# Side-chain swaps in an antibody against a bacterial antitoxin

The target, a bacterial antitoxin: MREVQASDAKTHLPQLLDDVERGETIVITRHGRAIARLVPEADRRQEEIDAAIEAIKALRTRTGKIAADDLLATRHEGHKY

The starting antibody Fv: VH: EVQLVQSGAEVKKPGSSVKVSCKASGGTFSKYYYSWVRQAPGQGLEWMGGIDLKYDTINYAQKFQGRVTITADESTSTAYMELSSLRSEDTAVYYCARAESLLEGADSWGQGTLVTVSS VL: NFMLTQPHSVSESPGKTVTISCTRSSGSIVSSDIYWYQQRPGSAPTTVIYRNNKRPSGVPDRFSGSIDSSSNSASLTISGLKTEDEADYYCQSFDYSSSVHVFGGGTKLTVL

In silico complex, binder last:
């Protein structure tokens, strides 16, 4: 995973964003410390969906009432368009 | 598939200039970075510079700054490299290469153009 | 600007594995991606590894690339070595400080 200093990222942001659109994740650093990431929006969205599914499964296991599939199906229908 | 076809070999005298062409086919010419790399006989690869057609910027290696001019003609999908004030040390094979951006290495290479500078 | 240092030559027998190193002299190897090129005698270079560890279409999976941040180096590994792998190999990376590319000095691979 490429680690780019913030000043270099500022200078080359268009090219770095093109890389991100092609599926790259880029770590932004200051003084050698990681401070942020540039990630593809599609990957972030999928990670949020996957985390929500796991949280719903954990709730279902604890309570036995709310199925992850029911909540996921609602989300898919609501966000499909 | 992209193809990079370069102009033919040249023999030059010291103090003159050479302009090498690199015609690209396969893909949208203006979306890419085109660079020039040379190789003296028996030596390694040396990056000279390149042109970003997507963002309209040009970069040169410091060694060649002031002697090299890189241009492109979008209507013919052709990149050019001109090296002036030629010396015998400039005898080399000159390659063009295509990349996704300035930050990336080559995804395609031209066949090379031998430039011989006779002292 | 940084330099990329490669061994001048390496050799190994057919069927074995060889590793070619590419060490960055200053700044971190992880700040820019590493590219590897193969050049057979009398031919133009061809790309065998892009963005550290990816293979272009048509490059056999016995070619692999890796990064070692602790030694500040990249490596090209060729397993199942074949006589056709005999060539010069170059690494390349981008230098943000001057917005230029740097090539390693090249490594001659001999297959004995």
């Amino acid at each position: 995973m490429r680690e780019v200093q913030a000043s270099d990222a500022k200078t080359h942001l268009p090219q770095l964003l093109d890389d991100v659109e092609r599926g790259e994740t880029i770590v932004i650093t200051r003084h050698g410390r990681a401070i942020a990431r540039l990630v593809p929006e599609a990957d972030r969205r999928q990670e949020e969906i996957d985390a929500a599914i796991e949280a719903i499964k954990a709730l279902r296991t604890r309570t036995g009432k709310i199925a992850a599939d029911d909540l996921l199906a609602t989300r898919h229908e609501g966000h499909k368009y | 598939e992209v193809q990079l076809v370069q102009s033919g070999a040249e023999v030059k005298k010291p103090g003159s200039s050479v302009k090498v062409s690199c015609k690209a086919s396969g893909g949208t010419f203006s979306k890419y970075y085109y660079s020039w790399v040379r190789q003296a006989p028996g030596q390694g690869l040396e990056w000279m510079g390149g042109i970003d057609l997507k963002y309209d910027t040009i970069n040169y290696a410091q060694k060649f700054q002031g002697r090299v001019t890189i241009t492109a003609d979008e209507s013919t999908s052709t990149a050019y490299m001109e090296l002036s004030s030629l010396r015998s040390e400039d005898t080399a094979v000159y390659y063009c290469a295509r990349a996704e951006s300035l930050l990336e290495g080559a995804d395609s290479w031209g066949q090379g153009t031998l430039v011989t500078v006779s002292s | 600007n940084f330099m990329l240092t490669q061994p001048h030559s390496v050799s190994e027998s057919p069927g074995k594995t060889v590793t070619i190193s590419c060490t960055r002299s200053s700044g971190s190897i992880v700040s820019s991606d590493i590219y590897w090129y193969q050049q057979r005698p009398g031919s133009a270079p061809t790309t065998v590894i892009y963005r550290n560890n990816k293979r272009p279409s048509g490059v056999p999976d016995r070619f692999s690339g890796s990064i070692d941040s602790s030694s500040n180096s990249a490596s090209l590994t060729i397993s199942g070595l074949k006589t056709e792998d005999e060539a010069d190999y170059y690494c390349q990376s981008f230098d943000y400080s001057s917005s230029v590319h740097v090539f390693g000095g090249g490594t001659k691979l001999t297959v004995l």

The site has a helical part, including D8, H12, P14, Q15, L16, D18, D19 and R22, along with strand residues E3 and V4 and loop residues M1, R2 and E24. Antibody residues are always marked heavy or light, unmarked residues belong to the target, and numbering is sequential along each chain.

All structures and outcomes here are computed, and none has been checked by experiment. Each design is made from and compared with the working design, the best so far.

## Heavy Y55K / light S31R

Heavy Y55, in CDR-H2, lies against P14, Q15 and D18, hydrogen bonding to D18 and the P14 backbone. Light S31, in CDR-L1, grazes R2, E3 and V4. What do positive charges do here?

Prediction: Computed binding goes down. Heavy K55 forms a salt bridge with D18 but loses Q15 and the backbone bond, while light R31 meets Q5. The lost ring may matter, though either swap could be responsible.

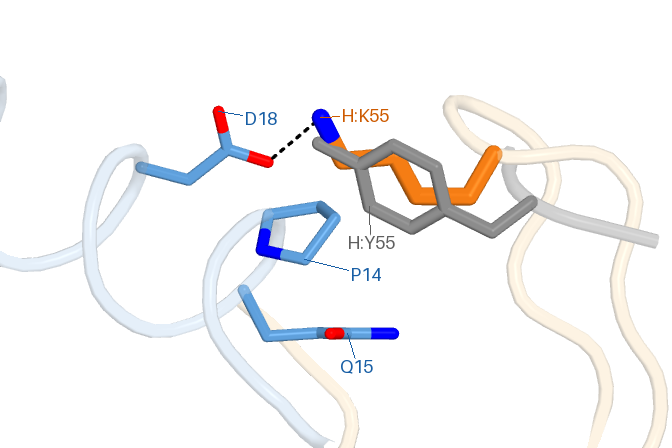
Heavy Y55K beside P14, Q15 and D18, with the old side chain gray, the new one orange and target residues blue. Dashes in these pictures mark polar contacts in a single prediction; the discussion ignores those that don't recur across predictions.

## Heavy L103S

Heavy L103, in CDR-H3, nestles against H12, Q15 and L16. How does a small polar residue compare?

Prediction: Predicted affinity decreases. Serine gives up that packing and only brushes R2 and D19, suggesting that leucine's nonpolar bulk fills useful space.

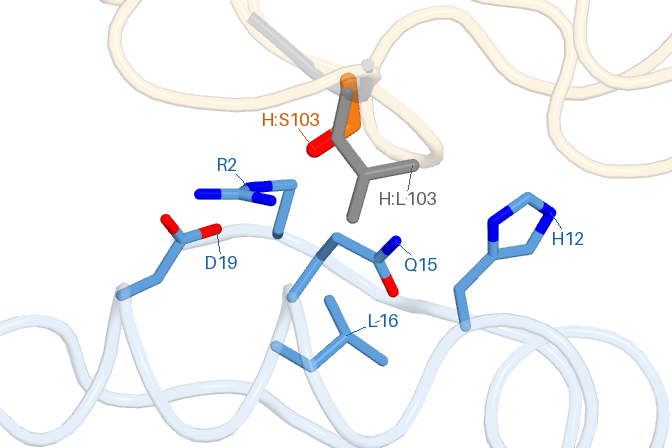
Heavy L103S with R2, H12, Q15, L16 and D19.

## Heavy Y32S/Y55F

Heavy Y32, in CDR-H1, has no lasting target contact, while heavy Y55 bonds to P14 and D18. What follows when the first shrinks and the second loses its hydroxyl?

Prediction: The pair is predicted to destabilize the complex greatly. No reliable binding geometry emerges, so contacts cannot tell us whether the hydroxyl or an indirect role of heavy Y32 matters.

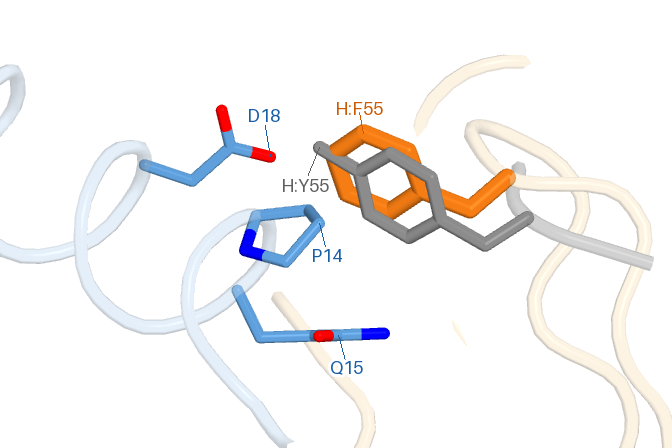
Heavy Y55F with P14, Q15 and D18.

## Heavy E100W/L103Q

In CDR-H3, heavy E100 forms a salt bridge with R22, and heavy L103 covers H12, Q15 and L16. How do tryptophan and glutamine fare?

Prediction: This design is inferior by the score. Tryptophan rests on R22 without the charge pairing. Glutamine bonds to D19 and the Q15 backbone but leaves H12 and L16, so the new bonds may not repay the lost packing.

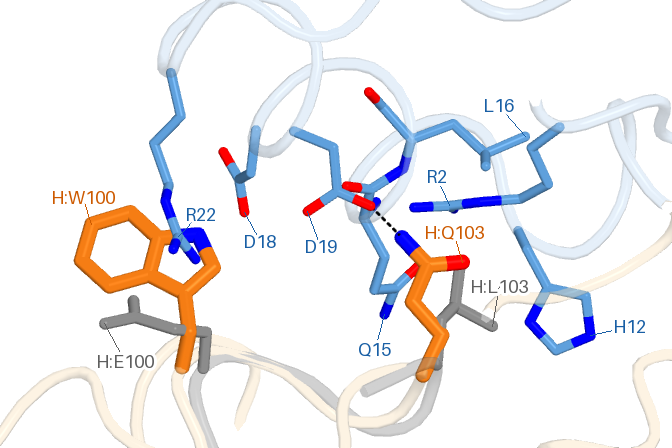
Heavy E100W/L103Q among H12, Q15, L16, D19 and R22.

## Heavy Y55R/E100A

Heavy Y55 bonds to acidic D18, and heavy E100 pairs with R22. What happens with arginine and alanine in their places?

Prediction: Computed binding drops. Arginine keeps the P14 backbone bond and makes a salt bridge with D18. Alanine touches R22 and bonds to it through its own backbone. The missing ring or the lost R22 salt bridge could be the cost.

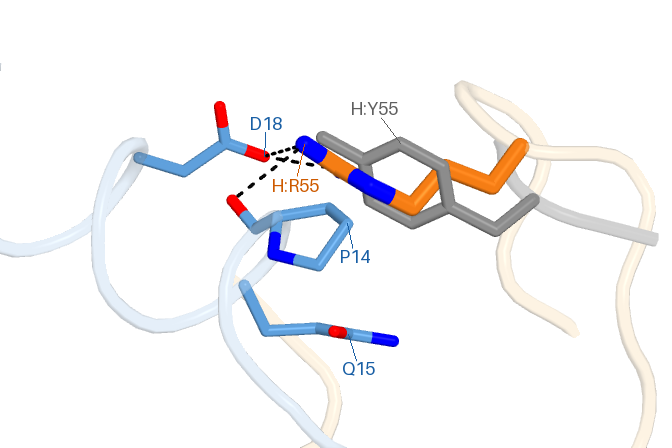
Heavy Y55R with P14, Q15 and D18.

## Heavy Y55Q

Heavy Y55 offers both hydrogen bonds and a broad face to the stretch from P14 to D18. Can glutamine do that job?

Prediction: Modelled affinity decreases. Glutamine still touches P14 and bonds to D18, but the backbone bond and the packing against Q15 and D18 disappear. Bonding to D18 seems to be only part of tyrosine's contribution.

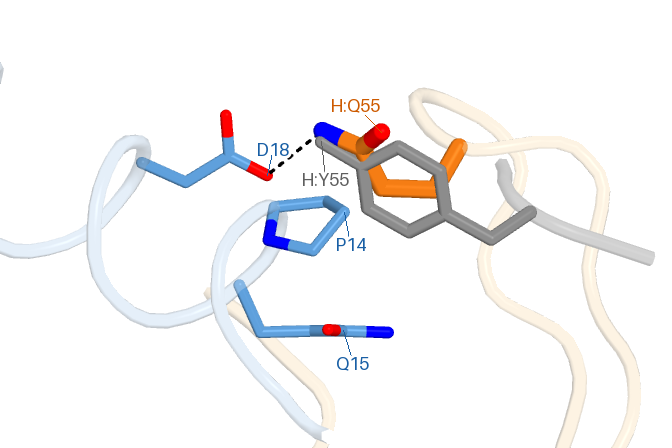
Heavy Y55Q with P14, Q15 and D18.

## Heavy Y55S

Heavy Y55 holds its hydroxyl on a ring that spans P14, Q15 and D18. What if serine supplies the hydroxyl?

Prediction: The swap is expected to destabilize the complex. Serine is probably too short, although the modelled arrangement is too uncertain to show contacts.

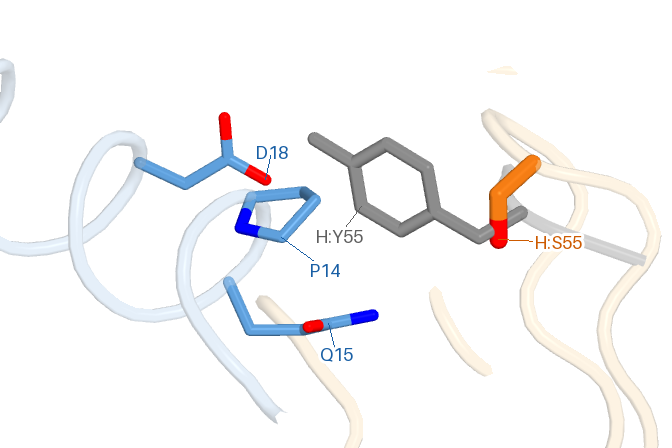
Heavy Y55S with P14, Q15 and D18.

## Heavy E100S/E104Y

Heavy E100 pairs with R22. Heavy E104, also in CDR-H3, pairs with R2 but sits near like-charged D19. What comes of removing both acids?

Prediction: Computed binding goes down. Tyrosine hydrogen bonds to D19 and R22, while serine makes no persistent contact. The lost salt bridges may outweigh any relief from repulsion.

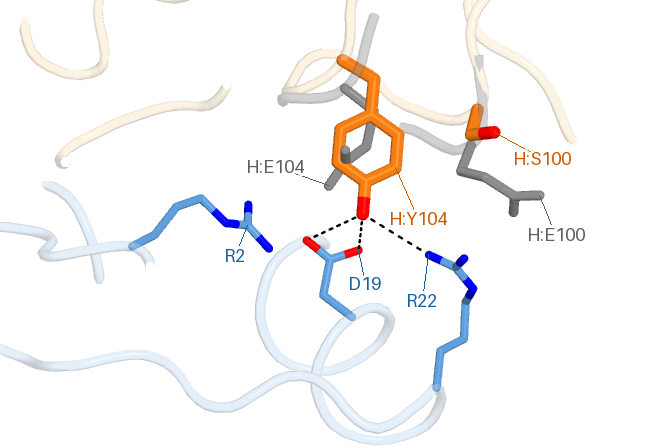
Heavy E100S/E104Y with R2, D19 and R22.

## Heavy L103H / light Y96I

Heavy L103 touches H12, Q15 and L16, and light Y96, in CDR-L3, covers V4, D8 and H12. How do histidine and isoleucine compare?

Prediction: By the score, the result is inferior. Both keep those partners, and histidine adds bonds to H12 and D19, so local contacts offer little explanation. Elsewhere, heavy E104 loses R2 and heavy S101 loses its packing against Q15, which may contribute.

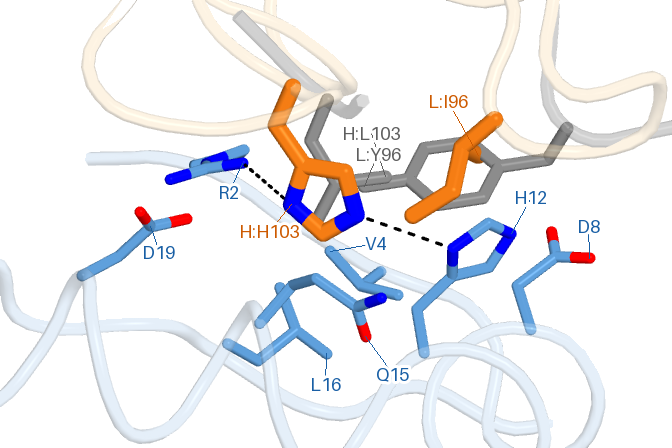
Heavy L103H / light Y96I among V4, D8, H12, Q15, L16 and D19.

## Heavy D52L / light R51G

Heavy D52, in CDR-H2, skims Q15. Light R51, in CDR-L2, forms a salt bridge with E24 but lies near positive R22. What do uncharged replacements bring?

Prediction: Predicted affinity decreases. Neither new residue holds on to the target. Losing the E24 pairing is a plausible cause, though it is not isolated here.

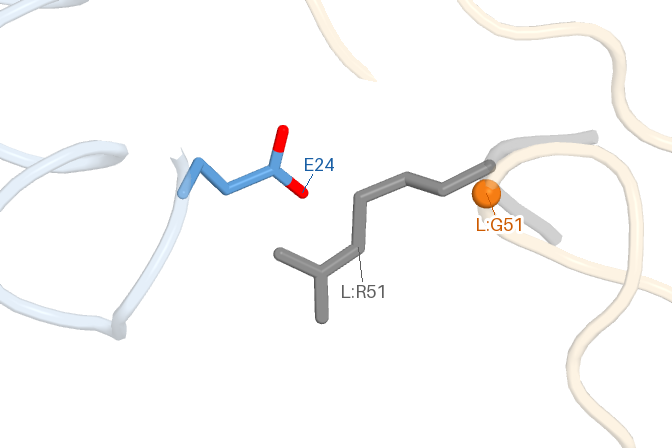
Light R51G with E24.

## Light R51Y

Light R51 sits between attraction to E24 and repulsion from R22. Does a neutral aromatic suit that spot?

Prediction: Computed binding goes down sharply. The antibody cannot be placed with confidence, but the result fits a need for positive charge opposite E24.

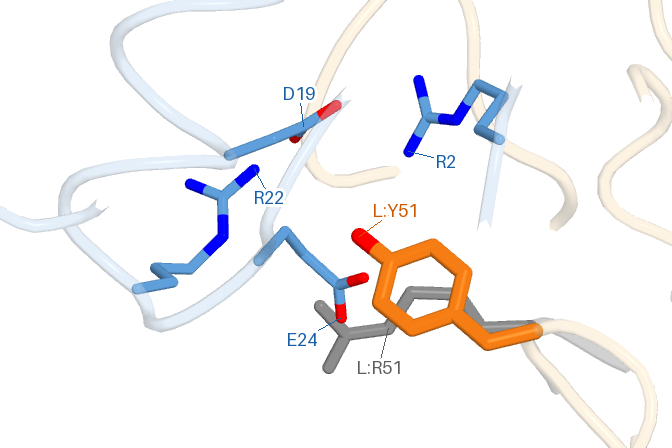
Light R51Y overlaid on the earlier design's pose, with R2, D19, R22 and E24.

## Light V30L/D33Y

In CDR-L1, light V30 touches E3 and bonds to it backbone to backbone. Light D33 pairs with R2 but lies near acidic E24. What do larger, neutral residues do?

Prediction: Predicted affinity increases, and this becomes the working design. Leucine preserves the E3 contacts, while tyrosine lies against R2 and E24 and hydrogen bonds to E24. Trading repulsion for a bond may explain the gain, even though R2 loses its salt bridges to light D33 and heavy E104. Neither swap is tested alone.

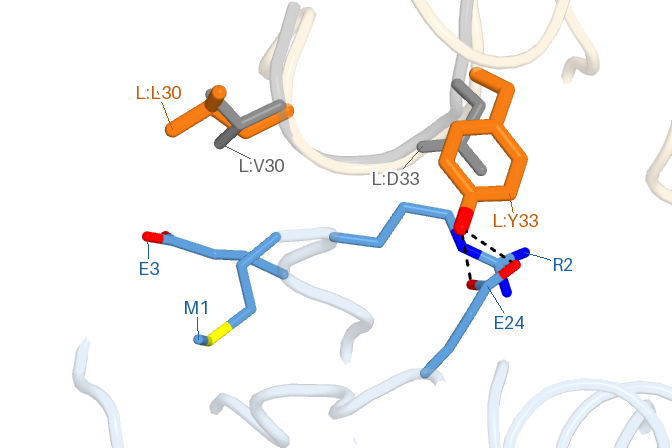
Light V30L/D33Y with M1, R2, E3 and E24.

## Heavy Y55I / light R51W

Heavy Y55 now rests on P14 and Q15 and bonds to D18, and light R51 still pairs with E24. Can hydrophobic side chains take over?

Prediction: The design is far inferior by the score. It yields no trustworthy structure, but neither replacement is a natural partner for an acid, which may be the reason.

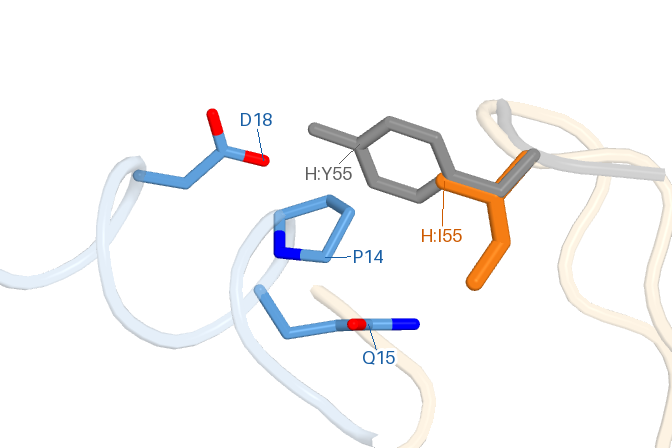
Heavy Y55I overlaid on the earlier design's pose, with P14, Q15 and D18.

## Heavy E100W

In the working design, heavy E100 only grazes R22. What does tryptophan do in this setting?

Prediction: The swap is predicted to stabilize the complex and is carried forward. The ring lies against R22, possibly as a cation–π contact, and heavy E104 gains a salt bridge with R22. This hints that glutamine was the liability in heavy E100W/L103Q, although the light chain has also changed since then.

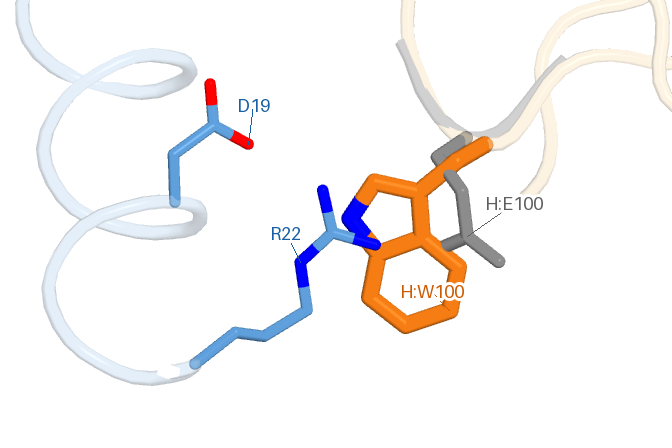
Heavy E100W with D19 and R22.

## Heavy S101N / light S99T

Heavy S101, in CDR-H3, now has only glancing contact with Q15, and light S99, in CDR-L3, hydrogen bonds to H12. What happens when both grow a little?

Prediction: Computed binding goes up, and both swaps stay. Asparagine leans on Q15 and bonds to its backbone and to D19, while threonine exchanges the H12 bond for packing. A closer fit to the helix is the likely reason, with each swap's share unknown.

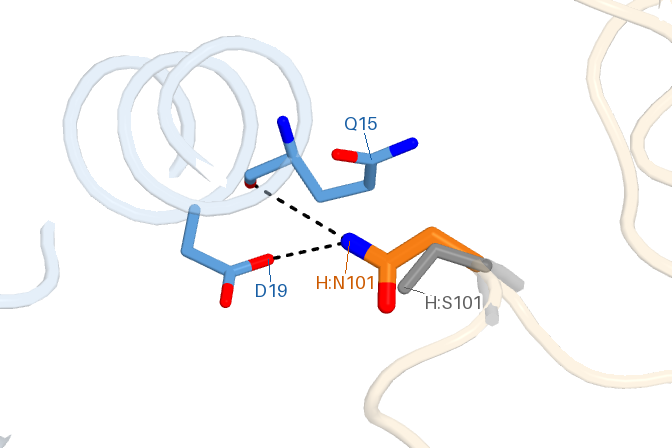
Heavy S101N with Q15 and D19.

## Heavy E100W/S101N with light V30L/D33Y/S99T

The best design overall: VH: EVQLVQSGAEVKKPGSSVKVSCKASGGTFSKYYYSWVRQAPGQGLEWMGGIDLKYDTINYAQKFQGRVTITADESTSTAYMELSSLRSEDTAVYYCARAWNLLEGADSWGQGTLVTVSS VL: NFMLTQPHSVSESPGKTVTISCTRSSGSILSSYIYWYQQRPGSAPTTVIYRNNKRPSGVPDRFSGSIDSSSNSASLTISGLKTEDEADYYCQSFDYSSTVHVFGGGTKLTVL

It is far superior to the start by the score, and its interface is predicted with moderate confidence.

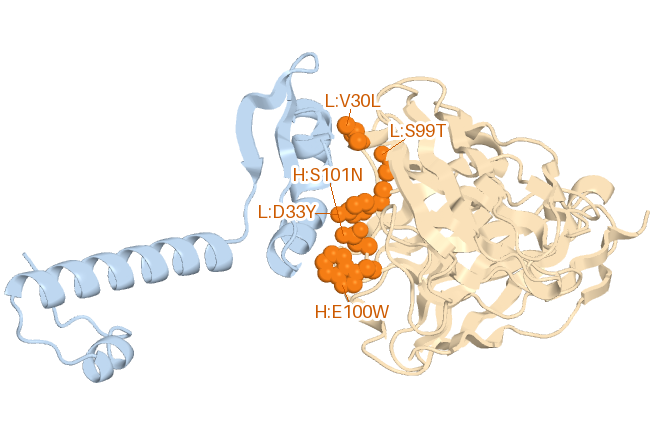
The whole final complex, with the target pale blue, the antibody pale orange and side chains that differ from the start as orange spheres.

## What this target wants

Along the helix, the predictions favor packing combined with hydrogen bonds: tyrosine at heavy 55 for P14, Q15 and D18, leucine at heavy 103 for H12, Q15 and L16, and tryptophan at heavy 100 for R22. Heavy N101 and light T99 are favored together, as are light L30 and Y33 around R2, E3 and E24.

The best model also keeps salt bridges from heavy K54 to D18, heavy E104 to R22 and light R51 to E24, with aromatic light F94 and Y96 against H12.

The predictions argue against replacing heavy Y55, putting a polar residue at heavy 103 or removing the charge at light 51. An added hydrogen bond or salt bridge appears most useful when the packing around it survives.